Designing a minibinder against bacterial hypoxanthine phosphoribosyltransferase

This site on bacterial hypoxanthine phosphoribosyltransferase mixes oily and charged chemistry. Tyrosines, leucines and a valine lie among arginines and acidic residues, spread over a helix, a strand and nearby loops. How can a 90-residue minibinder cover the nonpolar surface while accommodating the charges around it?

Target sequence: MAPTSPATEPLITATQIAARVDELASEINQEYEGVDELVLIGVLKGSFIFLADLARRITVPHRIEFIAVSSYGATERTDHPGDVRLIMDIRHPVNGAHVLLVEDIVDTGYTITYLQRLISARGPASLRTCALVRKLERAEIEAPVDYLGFDIPDVWVVGYGLDWAERFRTLPDICVVDPNKSATESDDEVGIS

Starting binder: HEVSRPEGFLARVEIAARLYARFGDEIMIRAYQDDDGDYIVEVRPAGADDDEDVISLDYEEIAEYLEDEEAFEELLEEIEDLIEEYRRRR

Predicted structure:
């Protein structure tokens, strides 16, 4: 169902995203030249569009995996840091493989740190991280990001896989949502589900 | 000395990562900070809802398991036994 809220504004256009994905793919292809297999692990759900576009540009032999974890600080039970829950694991081993984590957003660093430790414990030959966007102002712990799409300010973003309450994921641009305007001016009917 | 929030977080995700690497979808792990401020990891057989089917680790136990491989192997055996007993009752 298409989003109807009037409170979204483009921050990063589809054209800018496509150009940046080309650049990231070029860097990845160069760095992994000659490896037998690169395992791309997409972090569900937000990375699915970014992963799809990135993977179609990868020229190194590769395969796709998905992982889903509860977000650090997710609403599911998380007044407290460290509610670690693996919702969906990768299906095939990565022991000895070259792994690239593909995430939509890094802000505090807790969720991506959890993912990095989950995969590292499986004994990969290498592990690197690619993120579509990063909010540097939100960082609380240090987490390496080897390939970064965009640094963004501390604003709520949607589109290109990113959501607000499962809305707006399919917008072609990365857009800012103003929670005050979305909550007060869009008058989204609370009973519409 | 007191355990910082990042230190407590890292210990809990590290032991959880090792347990998931060994047991995969056979287990469920929850991590939280209790009312006394201690950092807790609970390990259950997948599908178990009862508080009786859980191994609970506090921060001191987590730290010991991360540093002592023989102790960690004993923990793995305890978890294997828990899974087996749970499956037998189901």
């Amino acid at each position: 169902m298409a989003p109807t809220s009037p409170a979204t504004e483009p921050l990063i256009t589809a054209t800018q995203i496509a150009a940046r994905v080309d650049e990231l793919a070029s860097e990845i292809n160069q760095e992994y030249e000659g490896v037998d297999e690169l395992v791309l692990i997409g972090v569900l759900k937000g990375s699915f569009i970014f992963l799809a576009d990135l993977a179609r540009r990868i020229t190194v032999p590769h395969r796709i995996e998905f992982i889903a974890v509860s977000s650090y600080g997710a609403t599911e039970r998380t007044d407290h840091p460290g509610d670690v829950r693996l919702i969906m694991d990768i299906r095939h081993p990565v022991n000895g493989a070259h792994v690239l984590l593909v995430e939509d957003i890094v802000d505090t660093g807790y969720t991506i740190t959890y993912l990095q430790r989950l995969i590292s414990a499986r004994g990969p030959a290498s592990l690197r991280t690619c993120a579509l966007v990063r909010k540097l102002e939100r960082a609380e712990i240090e987490a390496p990001v080897d390939y970064l799409g965009f640094d963004i300010p501390d604003v709520w973003v949607v589109g290109y896989g990113l959501d607000w309450a499962e809305r707006f994921r399919t917008l072609p641009d990365i857009c800012v949502v103003d929670p005050n305007k979305s909550a007060t001016e869009s008058d989204d009917e609370v009973g519409i589900s | 000395h007191e355990v910082s929030r990042p230190e407590g977080f890292l210990a809990r995700v590290e032991i959880a990562a090792r347990l998931y690497a060994r047991f995969g979808d056979e287990i469920m792990i929850r991590a939280y900070q209790d009312d006394d401020g201690d950092y807790i990891v609970e390990v259950r057989p997948a599908g178990a809802d009862d508080d009786e089917d859980v191994i609970s680790l506090d921060y001191e136990e987590i730290a010991e398991y991360l540093e002592d491989e023989e102790a960690f192997e004993e923990l793995l055996e305890e978890i294997e036994d828990l899974i087996e007993e749970y499956r037998r009752r189901r």

Every structure and every gain or loss in binding below is a computed prediction, unconfirmed by measurement.

At the start, the binder engages through its first helix. Its P6 and F9 meet target I141, with F9 also reaching Y72, Y110 and T113. Binder V13, A17, Y20 and A21 together cover target V84, L86, Y114, R117, L118 and A121, and binder E14 pairs with target R117. Each candidate carries one or more swaps in the reference, meaning the best binder so far.

1. Is predicted binding worse or better with F9W/L10V/R12Y? In the binder's helix, F9 rests on target Y72, Y110, T113 and I141, L10 grazes target T113 and R117, and R12 has no lasting partner. Result: Far worse. No reliable bound arrangement emerges. Tryptophan may be too bulky here, though the three swaps cannot be separated.

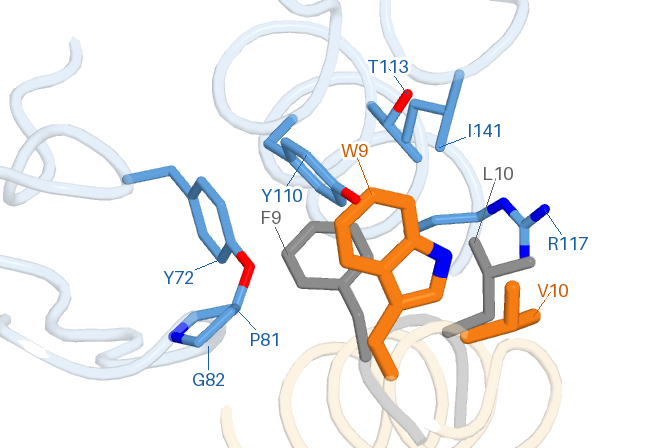
F9W/L10V is overlaid on the earlier pose near target Y72, Y110, T113 and I141, with old side chains gray, new ones orange and target residues blue. Only one of the repeated predictions is pictured each time, with dashes for its possible hydrogen bonds; a bond that most other predictions lack is treated as absent in the text.

2. Is R12E/E14R/A31G a weaker or stronger partner for the target? Binder R12 lacks a steady contact, E14 forms a salt bridge with target R117, and A31, on the first strand, brushes target G82, D83 and V84. Result: Much weaker, by prediction. The binder cannot be placed with confidence. Turning an attraction to target R117 into a repulsion is one plausible cause.

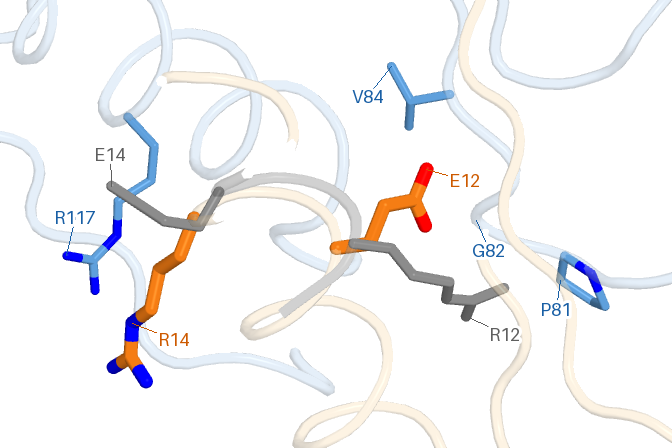
E14R/R12E is shown with target P81, G82, V84 and R117.

3. Which bin fits Y32K: stronger binder, weaker binder or no change? Binder Y32 sits on the first strand without consistently touching the target. Result: A much stronger predicted binder, and the new reference. K32 finds no steady partner either. Binder A16 now meets target V84, and binder R30 approaches the like-charged target R85. These contacts do not explain so large a gain.

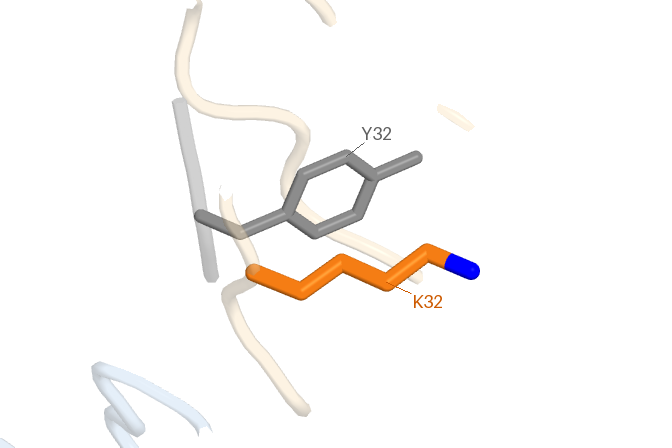
Y32K is shown with no target residue close enough to draw.

4. Which tag suits V13A: better, worse or tie? In the reference, the helix's V13 lies against target Y114 and R117. Result: Worse, by a wide predicted margin. No dependable pose remains. In this setting, the interface may rely on the packing of valine's two extra carbons.

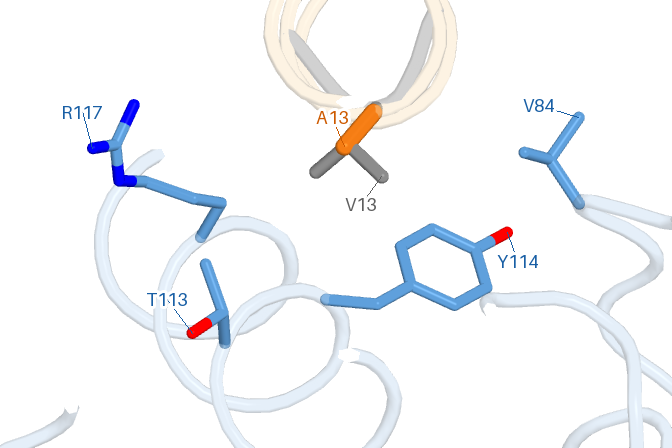
V13A is overlaid on the earlier pose beside target V84, T113, Y114 and R117.

5. Is modelled binding worse or better with R30D? The strand's R30 lies against target R85, positive charge beside positive charge. Result: Neither; about unchanged, so the reference stays. D30 forms a salt bridge with target R85, and the helix gains contacts with target P81, G82 and Y114. However, binder V13 leaves target R117, A16 leaves target V84, and Y20 loses a hydrogen bond to the backbone of target L86. Gains and losses may cancel.

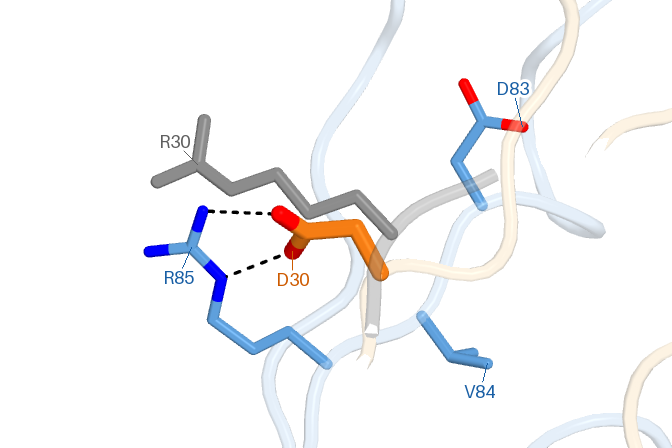
R30D is shown with target D83, V84 and R85.

6. Is V13A/R30D/Q33H a weaker or stronger partner? Binder V13 touches target Y114 and R117, R30 adjoins target R85, and the strand's Q33 has no regular contact. Result: Stronger, the prediction suggests, and it becomes the reference. The pose shifts. A13 keeps valine's partners, D30 pairs with target R85 and touches target Y72, and H33 rests on target H80 while hydrogen-bonding to target D83. Firmer strand contacts may let the helix settle with a smaller residue at 13, although H33 is not tested alone. A swap that hurts by itself can belong to a favorable combination.

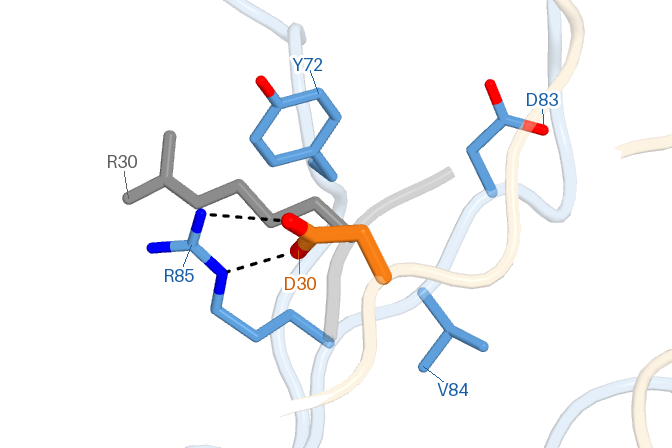
R30D is shown with target Y72, D83, V84 and R85.

7. Does R5L/I29V/A31I belong under stronger binder, weaker binder or no change? Binder R5 forms a salt bridge with target E140, and I29 skims the target's strand and Y114. Binder A31 touches target Y114 and shares a backbone hydrogen bond with target V84. Result: Stronger binder, as computed, and all three swaps carry forward. L5 trades the salt bridge for packing against target P81 and Y110, while V29 remains peripheral. I31 keeps alanine's contacts, and both it and binder F9 now press on target V84. Added nonpolar burial plausibly outweighs the lost polar contacts, which include those of binder R12 with target G82 and D83.

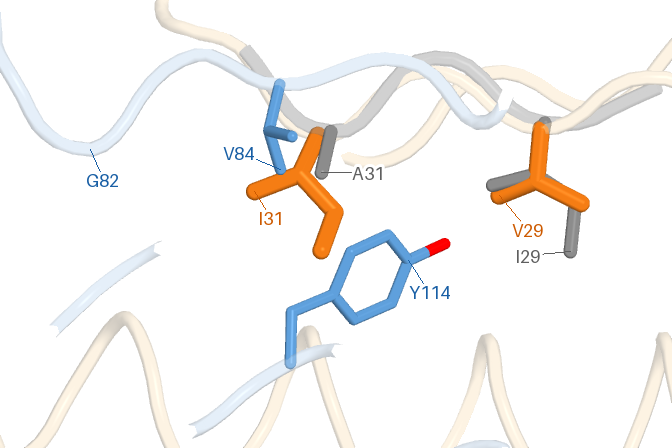
A31I/I29V is shown with target G82, V84 and Y114.

8. Should L10P be tagged better, worse or tie? The helix's L10 now leans on target I141. Result: Far worse in prediction. P10 loses that contact and only grazes target R117. Proline lacks the backbone NH that helices use for hydrogen bonding, so it may also distort this segment.

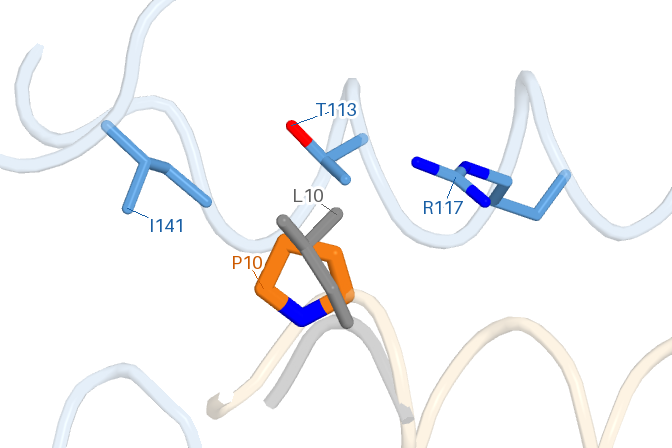
L10P is shown with target T113, R117 and I141.

9. Is binding expected to be worse or better with L5D/P6R/F9Q? Binder L5 covers target P81 and Y110, P6 meets target I141, and F9 nestles among target G82, V84, Y110, T113 and Y114. Result: Much worse. D5 sits near the like-charged target E140, R6 retains target I141, and Q9 loses target V84, T113 and Y114. Repulsion and poorer packing probably both contribute.

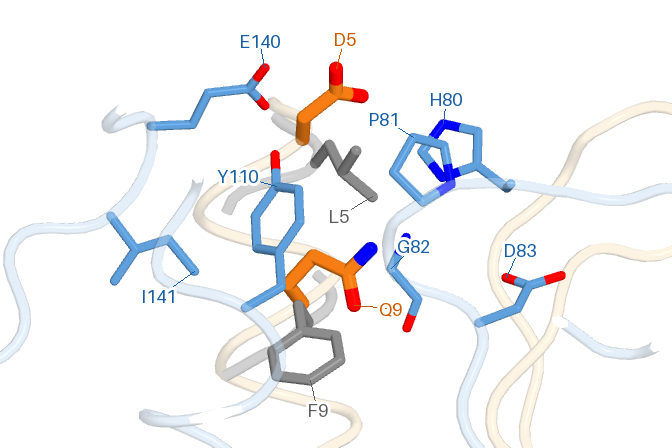
F9Q/L5D is shown with target P81, G82, Y110, E140 and I141.

10. Does M28L/V29D/D30W make a weaker or stronger partner? Binder M28 rests on target R85, V29 skims the target's strand, and D30 pairs with target R85 and touches target Y72. Result: Far weaker, as modelled. L28 makes only glancing contact, D29 hydrogen-bonds to target Y114, and W30 lies on target R85 with no salt bridge. Losing that pair and drawing an aspartate away from water could both be costly.

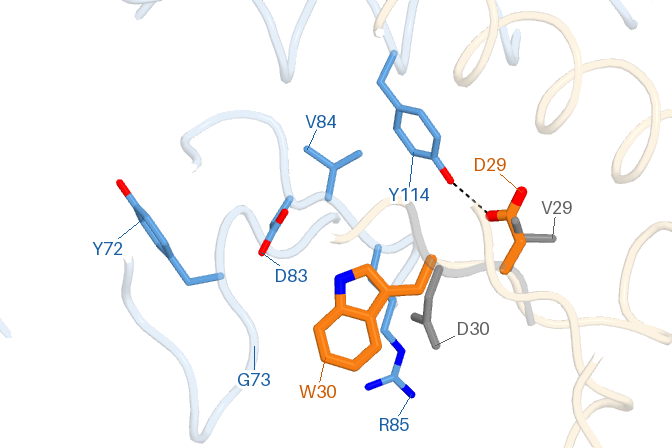
D30W/V29D is shown with target Y72, V84, R85 and Y114.

11. Where does A16V fall: stronger binder, weaker binder or no change? The helix's A16 sits against target Y114. Result: A much weaker predicted binder. No convincing complex forms. The likely reading is that this space fits a methyl group but not a branched side chain; valine also favors helices less than alanine does.

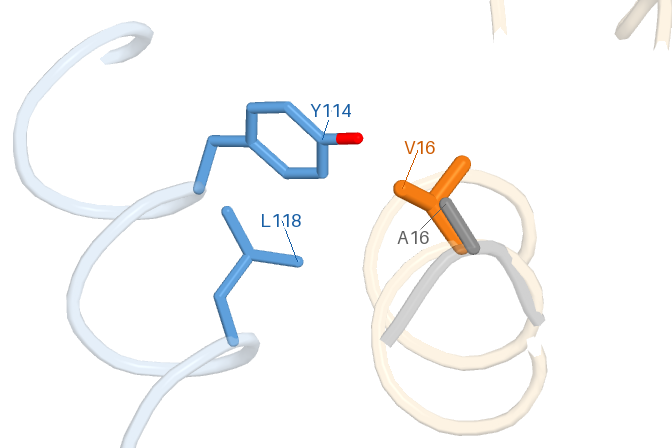
A16V is overlaid on the earlier pose beside target Y114 and L118.

12. Is A13Q/A16V/D30V better, worse or a tie? Both binder alanines touch target Y114, while D30 engages target Y72 and R85. Result: Predicted to be far worse. The binder's placement becomes uncertain. A16V does this alone, so little can be concluded about the other two swaps.

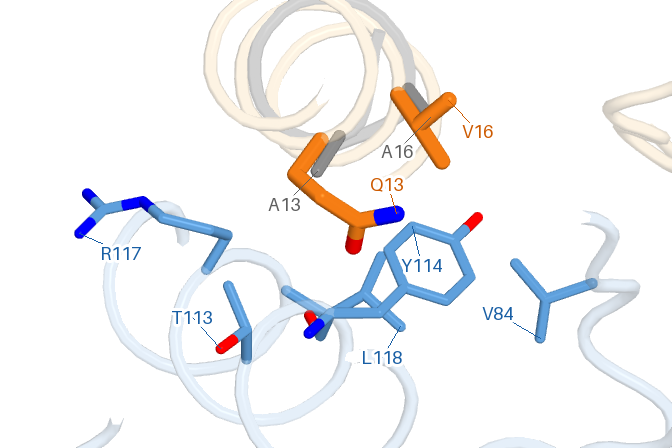
A13Q/A16V is overlaid on the earlier pose near target V84, Y114, R117 and L118.

13. Is computed binding worse or better with L10I/E14R/A16Q? Binder L10 touches target I141, E14 pairs with target R117, and A16 meets target Y114. Result: Far worse. There is no trustworthy pose to inspect. Charge reversal at 14 and crowding at 16 are reasonable suspects, but neither is isolated.

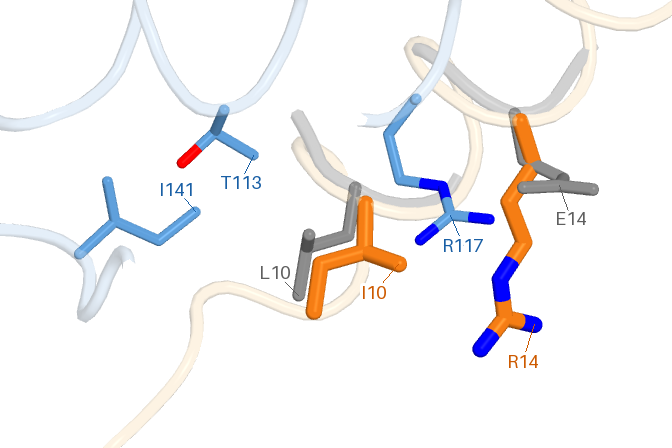
L10I/E14R is overlaid on the earlier pose near target T113, R117 and I141.

14. Is L5E/A13V/H33R a weaker or stronger partner? Binder L5 covers target P81 and Y110, A13 meets target Y114, and H33 engages target H80 and D83. Result: Much weaker, the prediction indicates. E5 makes only light contact, and R33 exchanges histidine's partners for a hydrogen bond to the backbone of target D79. V13 touches target Y114 and R117, but binder F9 and A16 both lose that tyrosine. Valine, which suits the earlier pose, may now prop the helix away, while the other swaps may loosen the hold on the target's loop.

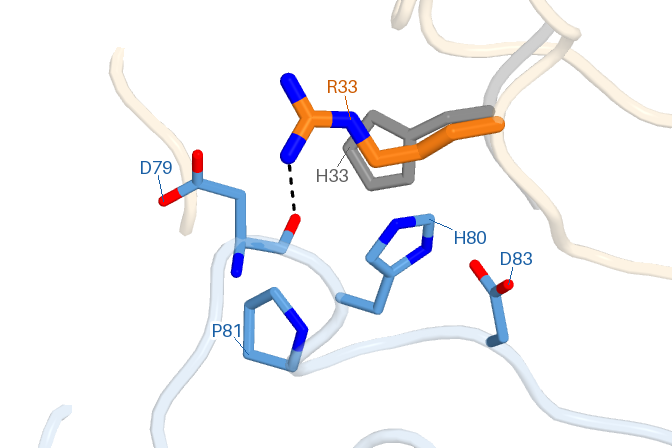
H33R is shown with target D79, H80, P81 and D83.

15. Which bin takes D30Y: stronger binder, weaker binder or no change? Binder D30 touches target Y72 and forms the salt bridge with target R85. Result: Weaker binder, by a large computed margin. Y30 lies against target R85 and hydrogen-bonds to it, but binder M28 loses that arginine and A16 loses target Y114. Since arginine and aspartate tie in candidate 5, charge alone is an incomplete explanation; the ring may also disturb the present packing.

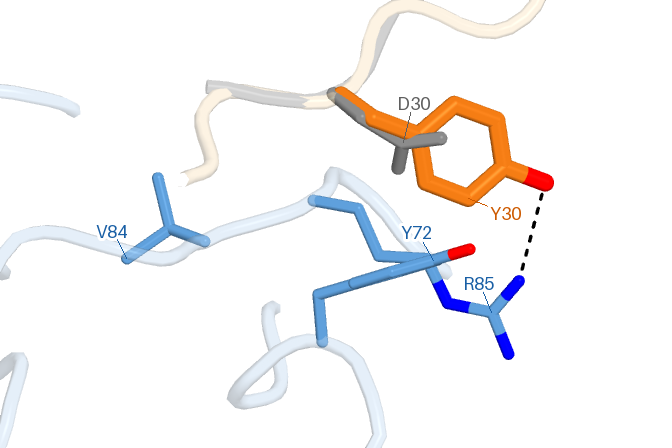
D30Y is shown with target Y72, V84 and R85.

16. Does F9Q earn the tag better, worse or tie? The ring of binder F9 contacts target G82, V84, Y110, T113 and Y114. Result: Far worse, as predicted. Q9 hydrogen-bonds to the backbone of target G82 and touches target Y110 and I141, but gives up V84, T113 and Y114. Binder A16 also loses target Y114. A polar amide apparently cannot replace the ring's hydrophobic packing.

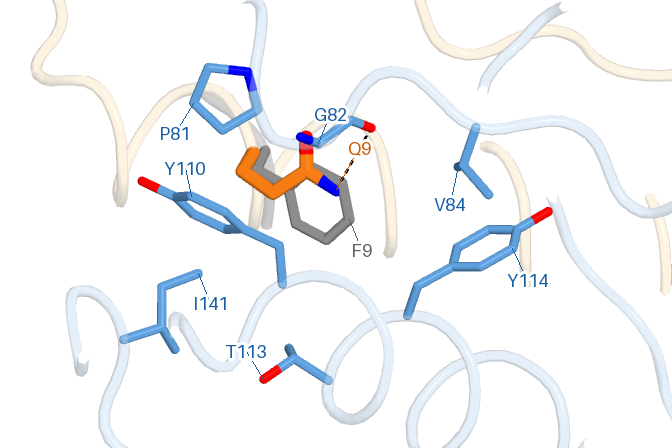
F9Q is shown with target G82, V84, Y110, T113, Y114 and I141.

17. Is predicted binding worse or better with D30F/I31W/K32S? Binder D30 pairs with target R85, and both D30 and K32 touch target Y72. Binder I31 lies on target V84 and Y114, with a backbone hydrogen bond to the former. Result: Much worse. No credible docking emerges. Two large rings may disrupt the strand pairing, on top of removing the salt bridge, though no single swap can be blamed.

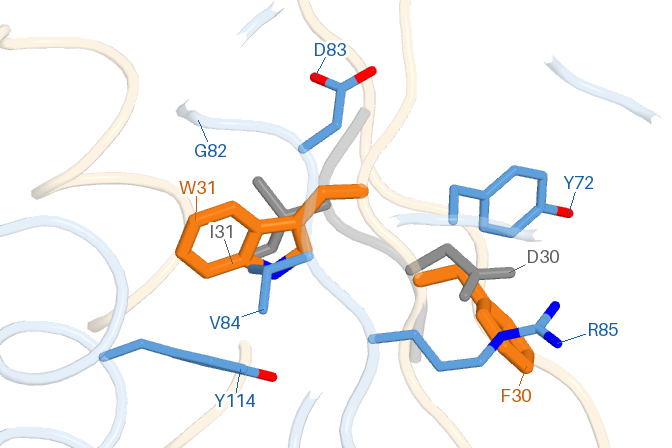
I31W/D30F is overlaid on the earlier pose near target Y72, V84, R85 and Y114.

The best design overall is candidate 7, which carries R5L/V13A/I29V/R30D/A31I/Y32K/Q33H. It is predicted to bind far better than the start, with a confidently modelled interface.

Final binder: HEVSLPEGFLARAEIAARLYARFGDEIMVDIKHDDDGDYIVEVRPAGADDDEDVISLDYEEIAEYLEDEEAFEELLEEIEDLIEEYRRRR

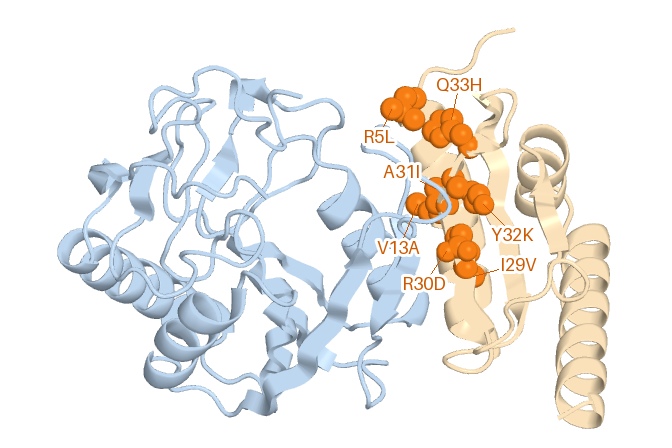
The whole final complex shows the target in pale blue, the binder in pale orange and side chains that differ from the start as orange spheres.

The predictions favor a binder that holds this target with both a helix and a strand. On the helix, they favor phenylalanine at 9, against target V84, Y110 and Y114, flanked by nonpolar L5, P6 and L10. Position 16 needs to stay small beside target Y114, whereas position 13 depends on context, with valine preferred in the earlier pose and alanine fitting the later one. Binder E14 complements target R117, and binder A17, Y20 and A21 extend the packing, although those three are never varied.

On the strand, the favored design pairs the backbone of I31 with target V84, sets acidic D30 opposite target R85, and brings H33 to target H80 and D83. These residues arrive in combinations, so their individual shares are uncertain. Lysine at 32 gives a large predicted gain over tyrosine by itself, for no evident structural reason.

The predictions argue most directly against glutamine at 9, proline at 10, valine at 16 and tyrosine at 30. Combined swaps also caution against acids at 5, arginine at 14 and tryptophan at 9 or 31. A new hydrogen bond or salt bridge appears to offer little here when it costs the close packing around target V84 and Y114.